# Designing an antibody Fv against ribosomal protein bL17

The target is large ribosomal subunit protein bL17 from the Terrabacteria group: MRHQKARHLLGKPADQRKALLRSLTTELLRHEKITTTEARAKAVQSWAEKMVTLAKRGDLHARRQAAAYILDPEVVKKLFNETVTRFTERTGGYTQIVKIAPRMGDGAPMAVIQLL

The starting Fv, with heavy (HC) and light (LC) chains each numbered sequentially: VH: QVQLVQSGAEVKKPGSSVKVSCKASGYTSDKRFISWVRQAPGQGLEWMGRISTKYGFTNYAQKFQGRVTITADKSTSTAYMELSSLRSEDTAVYYCAREKRSERYSYAMAYWGQGTTVTVSS VL: QSVLTQPPSASGTPGQRVTISCSGSSSNDGLDDVNWYQQLPGTAPKLLIYDDNKRPRGVPDRFSGSKSGTSASLAISGLQSEDEADYYCAAWDFSLRAWVFGGGIKLTVL

A model of the two together, with the target as the first chain:
Amino acid sequence: MRHQKARHLLGKPADQRKALLRSLTTELLRHEKITTTEARAKAVQSWAEKMVTLAKRGDLHARRQAAAYILDPEVVKKLFNETVTRFTERTGGYTQIVKIAPRMGDGAPMAVIQLL
Amino acid sequence: QVQLVQSGAEVKKPGSSVKVSCKASGYTSDKRFISWVRQAPGQGLEWMGRISTKYGFTNYAQKFQGRVTITADKSTSTAYMELSSLRSEDTAVYYCAREKRSERYSYAMAYWGQGTTVTVSS
Amino acid sequence: QSVLTQPPSASGTPGQRVTISCSGSSSNDGLDDVNWYQQLPGTAPKLLIYDDNKRPRGVPDRFSGSKSGTSASLAISGLQSEDEADYYCAAWDFSLRAWVFGGGIKLTVL
Repeated sequence: MRHQKARHLLGKPADQRKALLRSLTTELLRHEKITTTEARAKAVQSWAEKMVTLAKRGDLHARRQAAAYILDPEVVKKLFNETVTRFTERTGGYTQIVKIAPRMGDGAPMAVIQLL
Repeated sequence: QVQLVQSGAEVKKPGSSVKVSCKASGYTSDKRFISWVRQAPGQGLEWMGRISTKYGFTNYAQKFQGRVTITADKSTSTAYMELSSLRSEDTAVYYCAREKRSERYSYAMAYWGQGTTVTVSS
Repeated sequence: QSVLTQPPSASGTPGQRVTISCSGSSSNDGLDDVNWYQQLPGTAPKLLIYDDNKRPRGVPDRFSGSKSGTSASLAISGLQSEDEADYYCAAWDFSLRAWVFGGGIKLTVL
């Protein structure tokens, strides 16, 4: 017996993964530091650095691209008005991942990801 | 409560440089930037640049890029603006201003120094 | 766009309401997060309005800001003789990473 609930209520796995990454990337840019699994931290790192690169470009098209991904307009504003200004002279390397103790229960590898 | 005190008036010759200081006092929980703004006689306000007091990086208005240097000394809570290759049109009042961040991640120049008059004449 | 345009002057009489304007865009996405500064003769500018319409502590509520599209306005109700000053709008241009000031408007109280 298949639980149609699991298949329909959760949606497609790729869609769920994309929604989670957008949420985590938005929260990283908001709080500048989050704790998550190591795998999610690496995926979020890629997206967060793309968002900083858009803010460094700074034109309207870049802002619209960032706004299409980031879930909160005030986080977009923070990124373009505040966060980008500390990375003006860098080319990449805007985030750091630090491994921490595995999660109790399932032993998942955990990490802290933060903006530099 | 927050006070910005600037160095005194200066008279300079063309081709020289001027360095204006801006000493901050008082508590502010959200200080991120010190901006420099000038005003030539009878003219409007002109933003020159700013420095992040937390991270030390700067942004300069395109007009002043290459002639302006903004620095800060955390130990004395003092920012400096140096303008080089002075010309008569650089005669102005120079203000420092501390920017304050709103909860919506916008900024405003909330606290201003008294101004420093710089006169460039031969 | 990095230009904010203000009329050069405005006037009003004591007790009246005056509205002064600012138009243009600090970016191609319109005018946002507008600040207003008052400069009394011979003094440093003072922040009157931030975030389009918010007043810092100590600014009377007869000063109000508003925004519509690419225009911003400062309204002064109950005009007083000490309101005679220059008024500047300003916004951050995220493309230029620079503050942009309007040219200023001289308000005369008749």

All structures here are computed, so every effect on binding is a prediction rather than a measurement.

1. The first mutant combines HC Phe57 to Ala with HC Arg104 to Ser, and predicted affinity rises. Ala57 still rests against target Arg86, though no longer against Thr85. Ser104 gives up a salt bridge to target Glu74 but also removes a positive charge near Lys77. Relieving that repulsion may help, as may new contacts from HC Phe33 to target Glu82 and HC Arg50 to target Asn81. This mutant becomes the template.

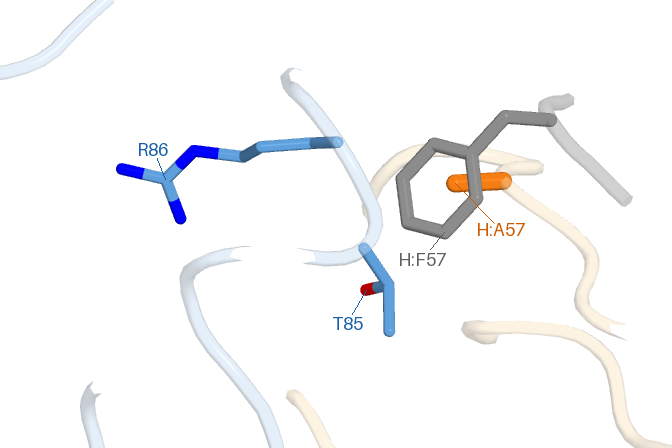
HC Phe57 to Ala beside target Thr85 and Arg86, with the old side chain gray, the new one orange and target residues blue. Each close-up shows one of several predicted models, with close polar atoms joined by dashes; the text follows the consensus of the predictions, so the two can differ.

2. LC Phe94 to Tyr, Ser95 to Pro and Arg97 to Lys together outperform the template in silico. Tyr94 stays against target Arg63 and Phe80, and both it and Pro95 now pack against Gly58. Lys97 hydrogen-bonds to the target backbone at Ala55 and Lys56, where arginine reached only Lys56. The loop plausibly fits this helix end more closely, and all three mutations are carried forward.

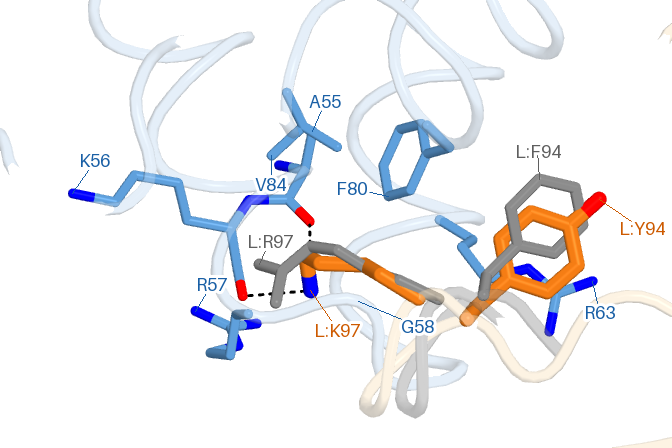
LC Arg97 to Lys and Phe94 to Tyr, with target Ala55, Lys56, Gly58, Arg63 and Phe80.

3. With HC Tyr107 to Asn, LC Asn28 to Asp and LC Tyr94 to Phe, the predicted effect is strongly negative. No reliable bound structure emerges, so the new contacts are unknown. In the template, HC Tyr107 lies across target Lys77, Lys78, Asn81 and Glu82, a surface asparagine is probably too small to cover. The template stays.

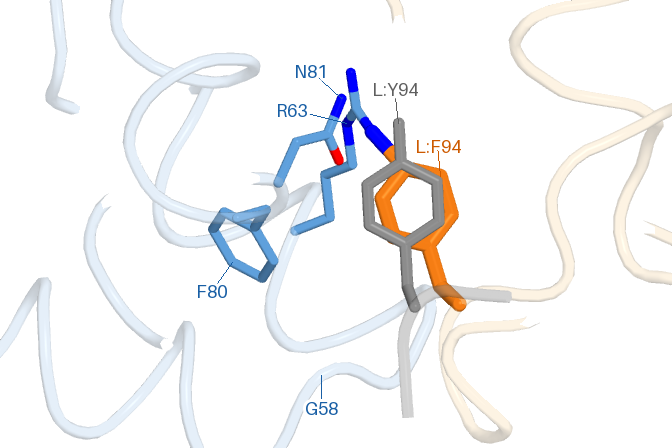
LC Tyr94 to Phe, with target Gly58, Arg63, Phe80 and Asn81.

4. A mutant carrying HC Tyr105 to Gly and LC Trp92 to Tyr is expected to be a stronger binder. Gly105 surrenders packing on target Lys78 and a hydrogen bond to the Arg30 backbone. Tyr92 keeps contact with target Asn81 but loses a bond to the Phe80 backbone. Smaller residues may let their neighbors settle, since HC Arg101 now packs against target Lys78 and LC Tyr94 against Asn81. Both mutations join the template.

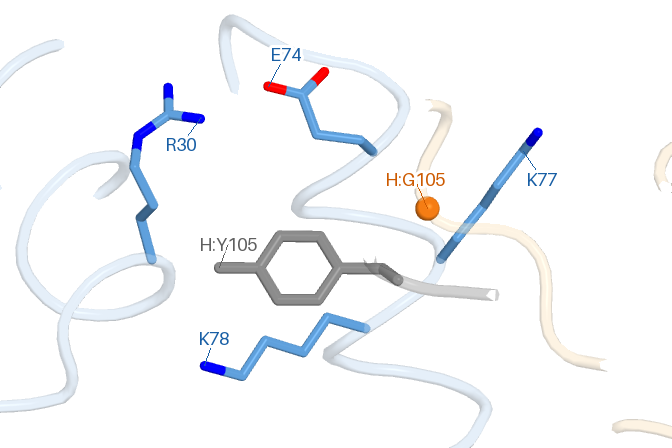
HC Tyr105 to Gly, with target Arg30, Glu74, Lys77 and Lys78.

5. Pairing LC Asp29 to Ile with LC Tyr92 to Trp makes predicted affinity fall sharply. The old residues touch target Leu60 and Asn81, respectively, while the mutant cannot be placed with confidence. Earlier templates accommodated Trp92, so suspicion leans toward Ile29, even though a nearby leucine might seem to invite a hydrophobic partner.

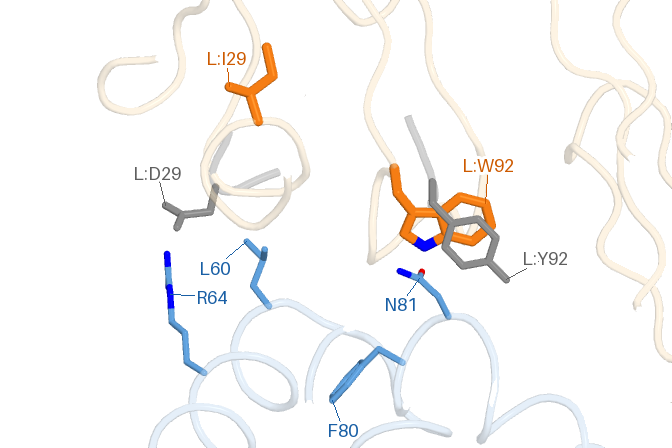
LC Tyr92 to Trp and Asp29 to Ile, with target Leu60, Arg64, Phe80 and Asn81.

6. HC Tyr55 to His plus LC Asp29 to Asn is predicted to be harmless, with no clear gain. Histidine keeps a ring against target Arg86 and hydrogen-bonds to it in place of Glu32. Asn29 trades packing on target Leu60 for a bond from its own backbone to Arg63. These exchanges appear to balance, and the template is unchanged.

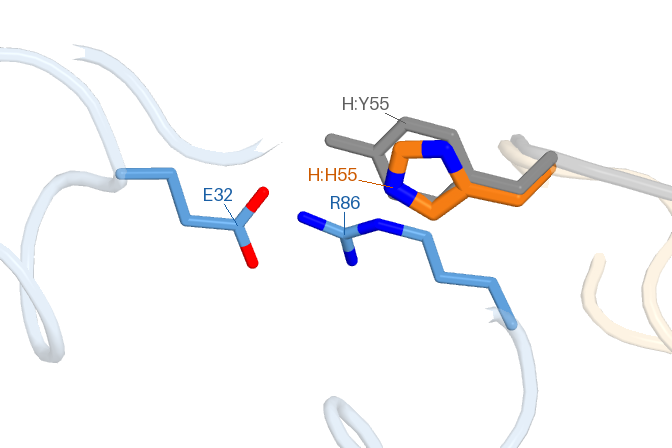
HC Tyr55 to His, with target Glu32 and Arg86.

7. The mutant with HC Tyr55 to Arg and HC Tyr107 to Phe underperforms badly in silico. Arg55 forms a salt bridge with target Glu32 but puts a positive charge beside Arg86. Phe107, lacking the hydroxyl, loses the hydrogen bond to target Glu82, and its Lys78 contact goes too. Either cost could outweigh the new ion pair.

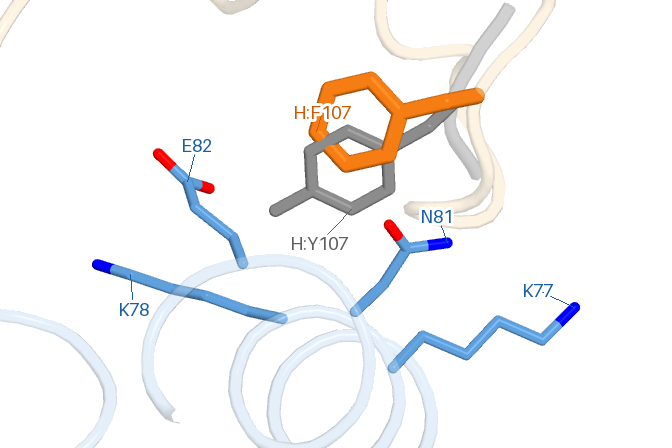
HC Tyr107 to Phe, with target Lys77, Lys78, Asn81 and Glu82.

8. HC Arg32 to Tyr, LC Tyr94 to Phe and LC Pro95 to Ser have a large negative predicted effect. Tyr32 makes no lasting contact where arginine had a salt bridge to target Glu82. Phe94 keeps the same packing partners, and Ser95 swaps packing for a hydrogen bond to the target Asp59 backbone. The lost bridge is a plausible cause, though it is not tested alone.

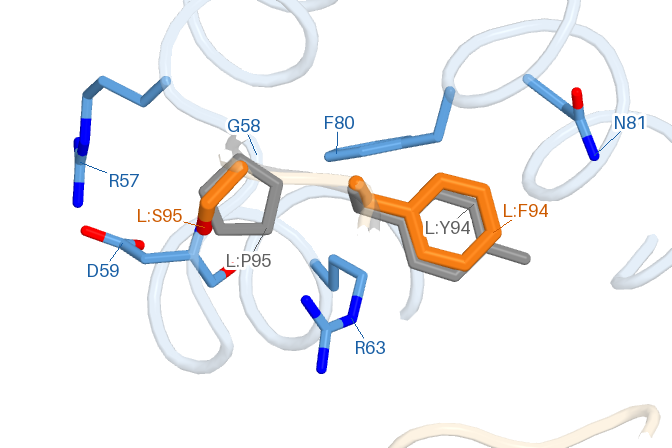
LC Tyr94 to Phe and Pro95 to Ser, with target Gly58, Asp59, Arg63 and Phe80.

9. Combining HC Ser104 to Gly, HC Tyr107 to Arg and LC Pro95 to Tyr is expected to give a weaker binder. Positions 104 and 95 keep much the same contacts. Arg107 forms a salt bridge with target Glu82 but no longer packs against it or Lys78, and HC Arg50, Tyr55 and Arg101 lose their template hydrogen bonds to Asn81, Glu32 and Glu74 on the target. Charge pairing seems an incomplete substitute for the ring.

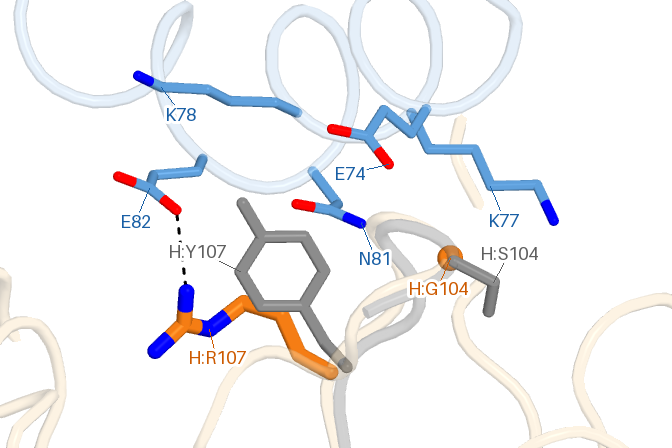
HC Tyr107 to Arg and Ser104 to Gly, with target Glu74, Lys77, Lys78, Asn81 and Glu82.

10. After HC Gly105 to Gln and HC Tyr107 to His, predicted affinity falls steeply. Gln105 adds packing along target Glu74, Lys77 and Lys78. His107 still hydrogen-bonds to target Glu82 but lacks tyrosine's packing, and HC Arg32 loses its salt bridge there. The hold around Glu82 apparently matters more than the added surface.

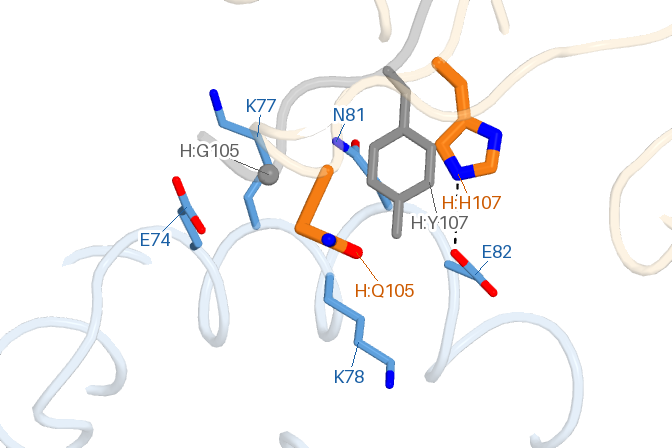
HC Tyr107 to His and Gly105 to Gln, with target Glu74, Lys77, Lys78, Asn81 and Glu82.

11. HC Ser106 to Asp with LC Tyr94 to Phe is predicted to be very harmful. Asp106 gains a salt bridge to target Lys77, which serine only grazed, while Phe94 loses just the contact with target Asn81. These contacts do not explain so large a drop.

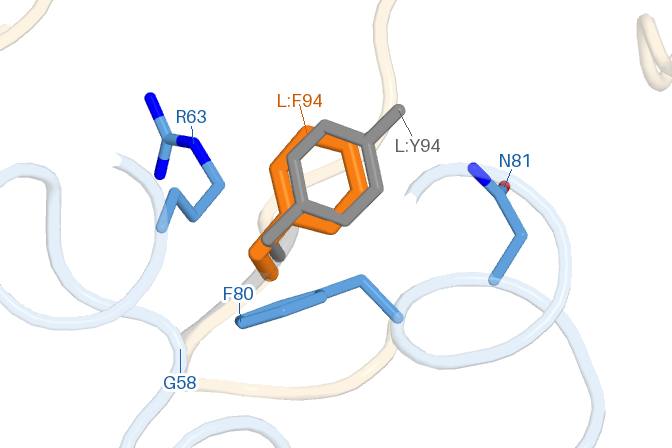
LC Tyr94 to Phe, shown with target Gly58, Arg63, Phe80 and Asn81.

12. Mutating HC Arg101 to Asn and LC Tyr94 to Lys gives what is expected to be a much weaker binder. Asn101 loses both the hydrogen bond to the target Glu74 backbone and the packing on Lys78, probably for lack of reach. Lys94 lets go of target Gly58 and Asn81 and brings a like charge close to Arg63, a likely further penalty.

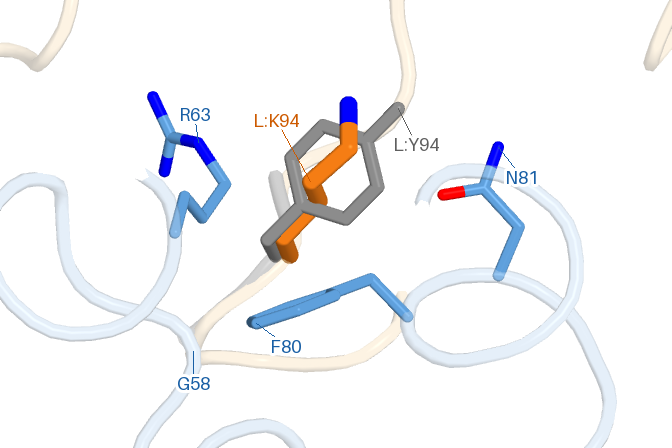
LC Tyr94 to Lys, with target Gly58, Arg63, Phe80 and Asn81.

13. For HC Tyr55 to Phe and LC Trp99 to Gln, the predicted effect is strongly negative. Phe55 stays on target Arg86 but cannot hydrogen-bond to Glu32. Trp99 only brushes target Asn81 and glutamine makes no stable contact, so any cost there may come from altered loop support or HC–LC packing.

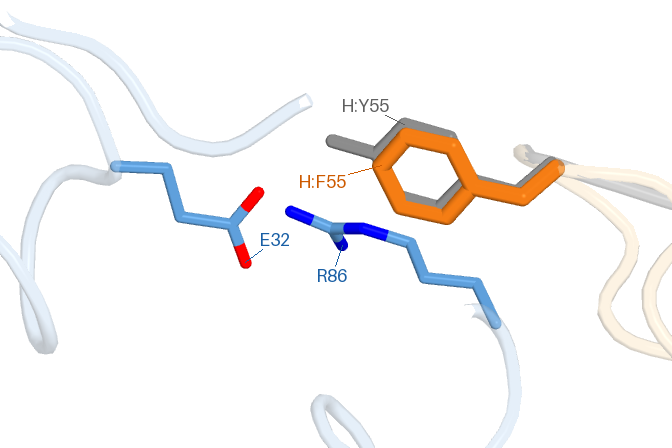
HC Tyr55 to Phe, with target Glu32 and Arg86.

14. Together, HC Arg32 to Lys, HC Tyr55 to Trp and LC Tyr94 to Glu underperform by a wide margin in silico. The modeled complex is too uncertain to interpret. The mutations put the template's contacts with target Glu82, Glu32 and Phe80 at risk all at once, so none can be singled out.

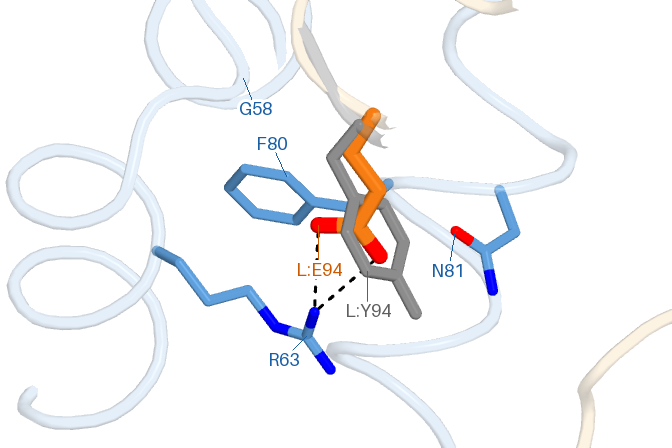
LC Tyr94 to Glu, with target Gly58, Arg63, Phe80 and Asn81.

The best design is mutant 4, which is predicted to bind far better than the start and has a confidently modeled interface. It carries HC Ala57, Ser104 and Gly105 with LC Tyr92, Tyr94, Pro95 and Lys97.

Its sequence is: VH: QVQLVQSGAEVKKPGSSVKVSCKASGYTSDKRFISWVRQAPGQGLEWMGRISTKYGATNYAQKFQGRVTITADKSTSTAYMELSSLRSEDTAVYYCAREKRSESGSYAMAYWGQGTTVTVSS VL: QSVLTQPPSASGTPGQRVTISCSGSSSNDGLDDVNWYQQLPGTAPKLLIYDDNKRPRGVPDRFSGSKSGTSASLAISGLQSEDEADYYCAAYDYPLKAWVFGGGIKLTVL

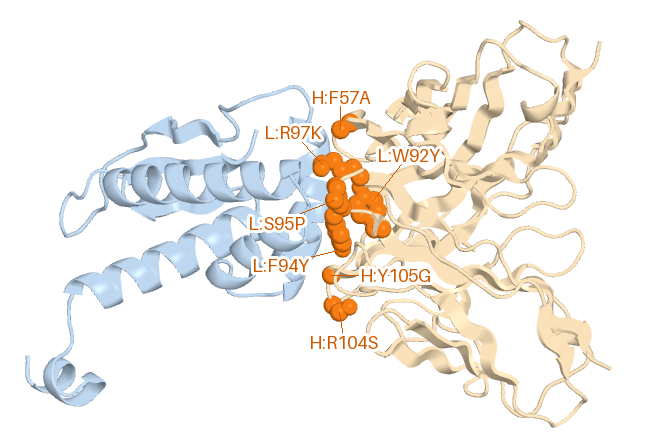
The final complex, with the target pale blue, the binder pale orange and side chains that differ from the start as orange spheres.

The predictions favor a binder centered on target Asn81 and Glu82. HC Tyr107 supplies both ring packing and a hydrogen bond there, while HC Arg32 pairs with Glu82 and HC Arg50 and LC Tyr92 engage Asn81. Nearby, the long HC Arg101 reaches the target Glu74 backbone, and LC Asp33 and Asp51 complement target Lys77.

On one flank, the favored residues are LC Tyr94 against target Arg63 and Phe80, LC Pro95 against Gly58, and LC Lys97 bonding to the target backbone. On the other, HC position 55 suits a ring that can hydrogen-bond, either tyrosine or histidine. Small residues serve well at HC 57, 104 and 105, as does a small polar one at LC 29.

The predictions argue against replacing HC Tyr107 or LC Tyr94, even with phenylalanine, and against placing positive charges beside target Arg63 or Arg86. A new salt bridge does not rescue any mutant here that disturbs those tyrosines. Because every mutant combines mutations, these preferences for single positions remain inferences.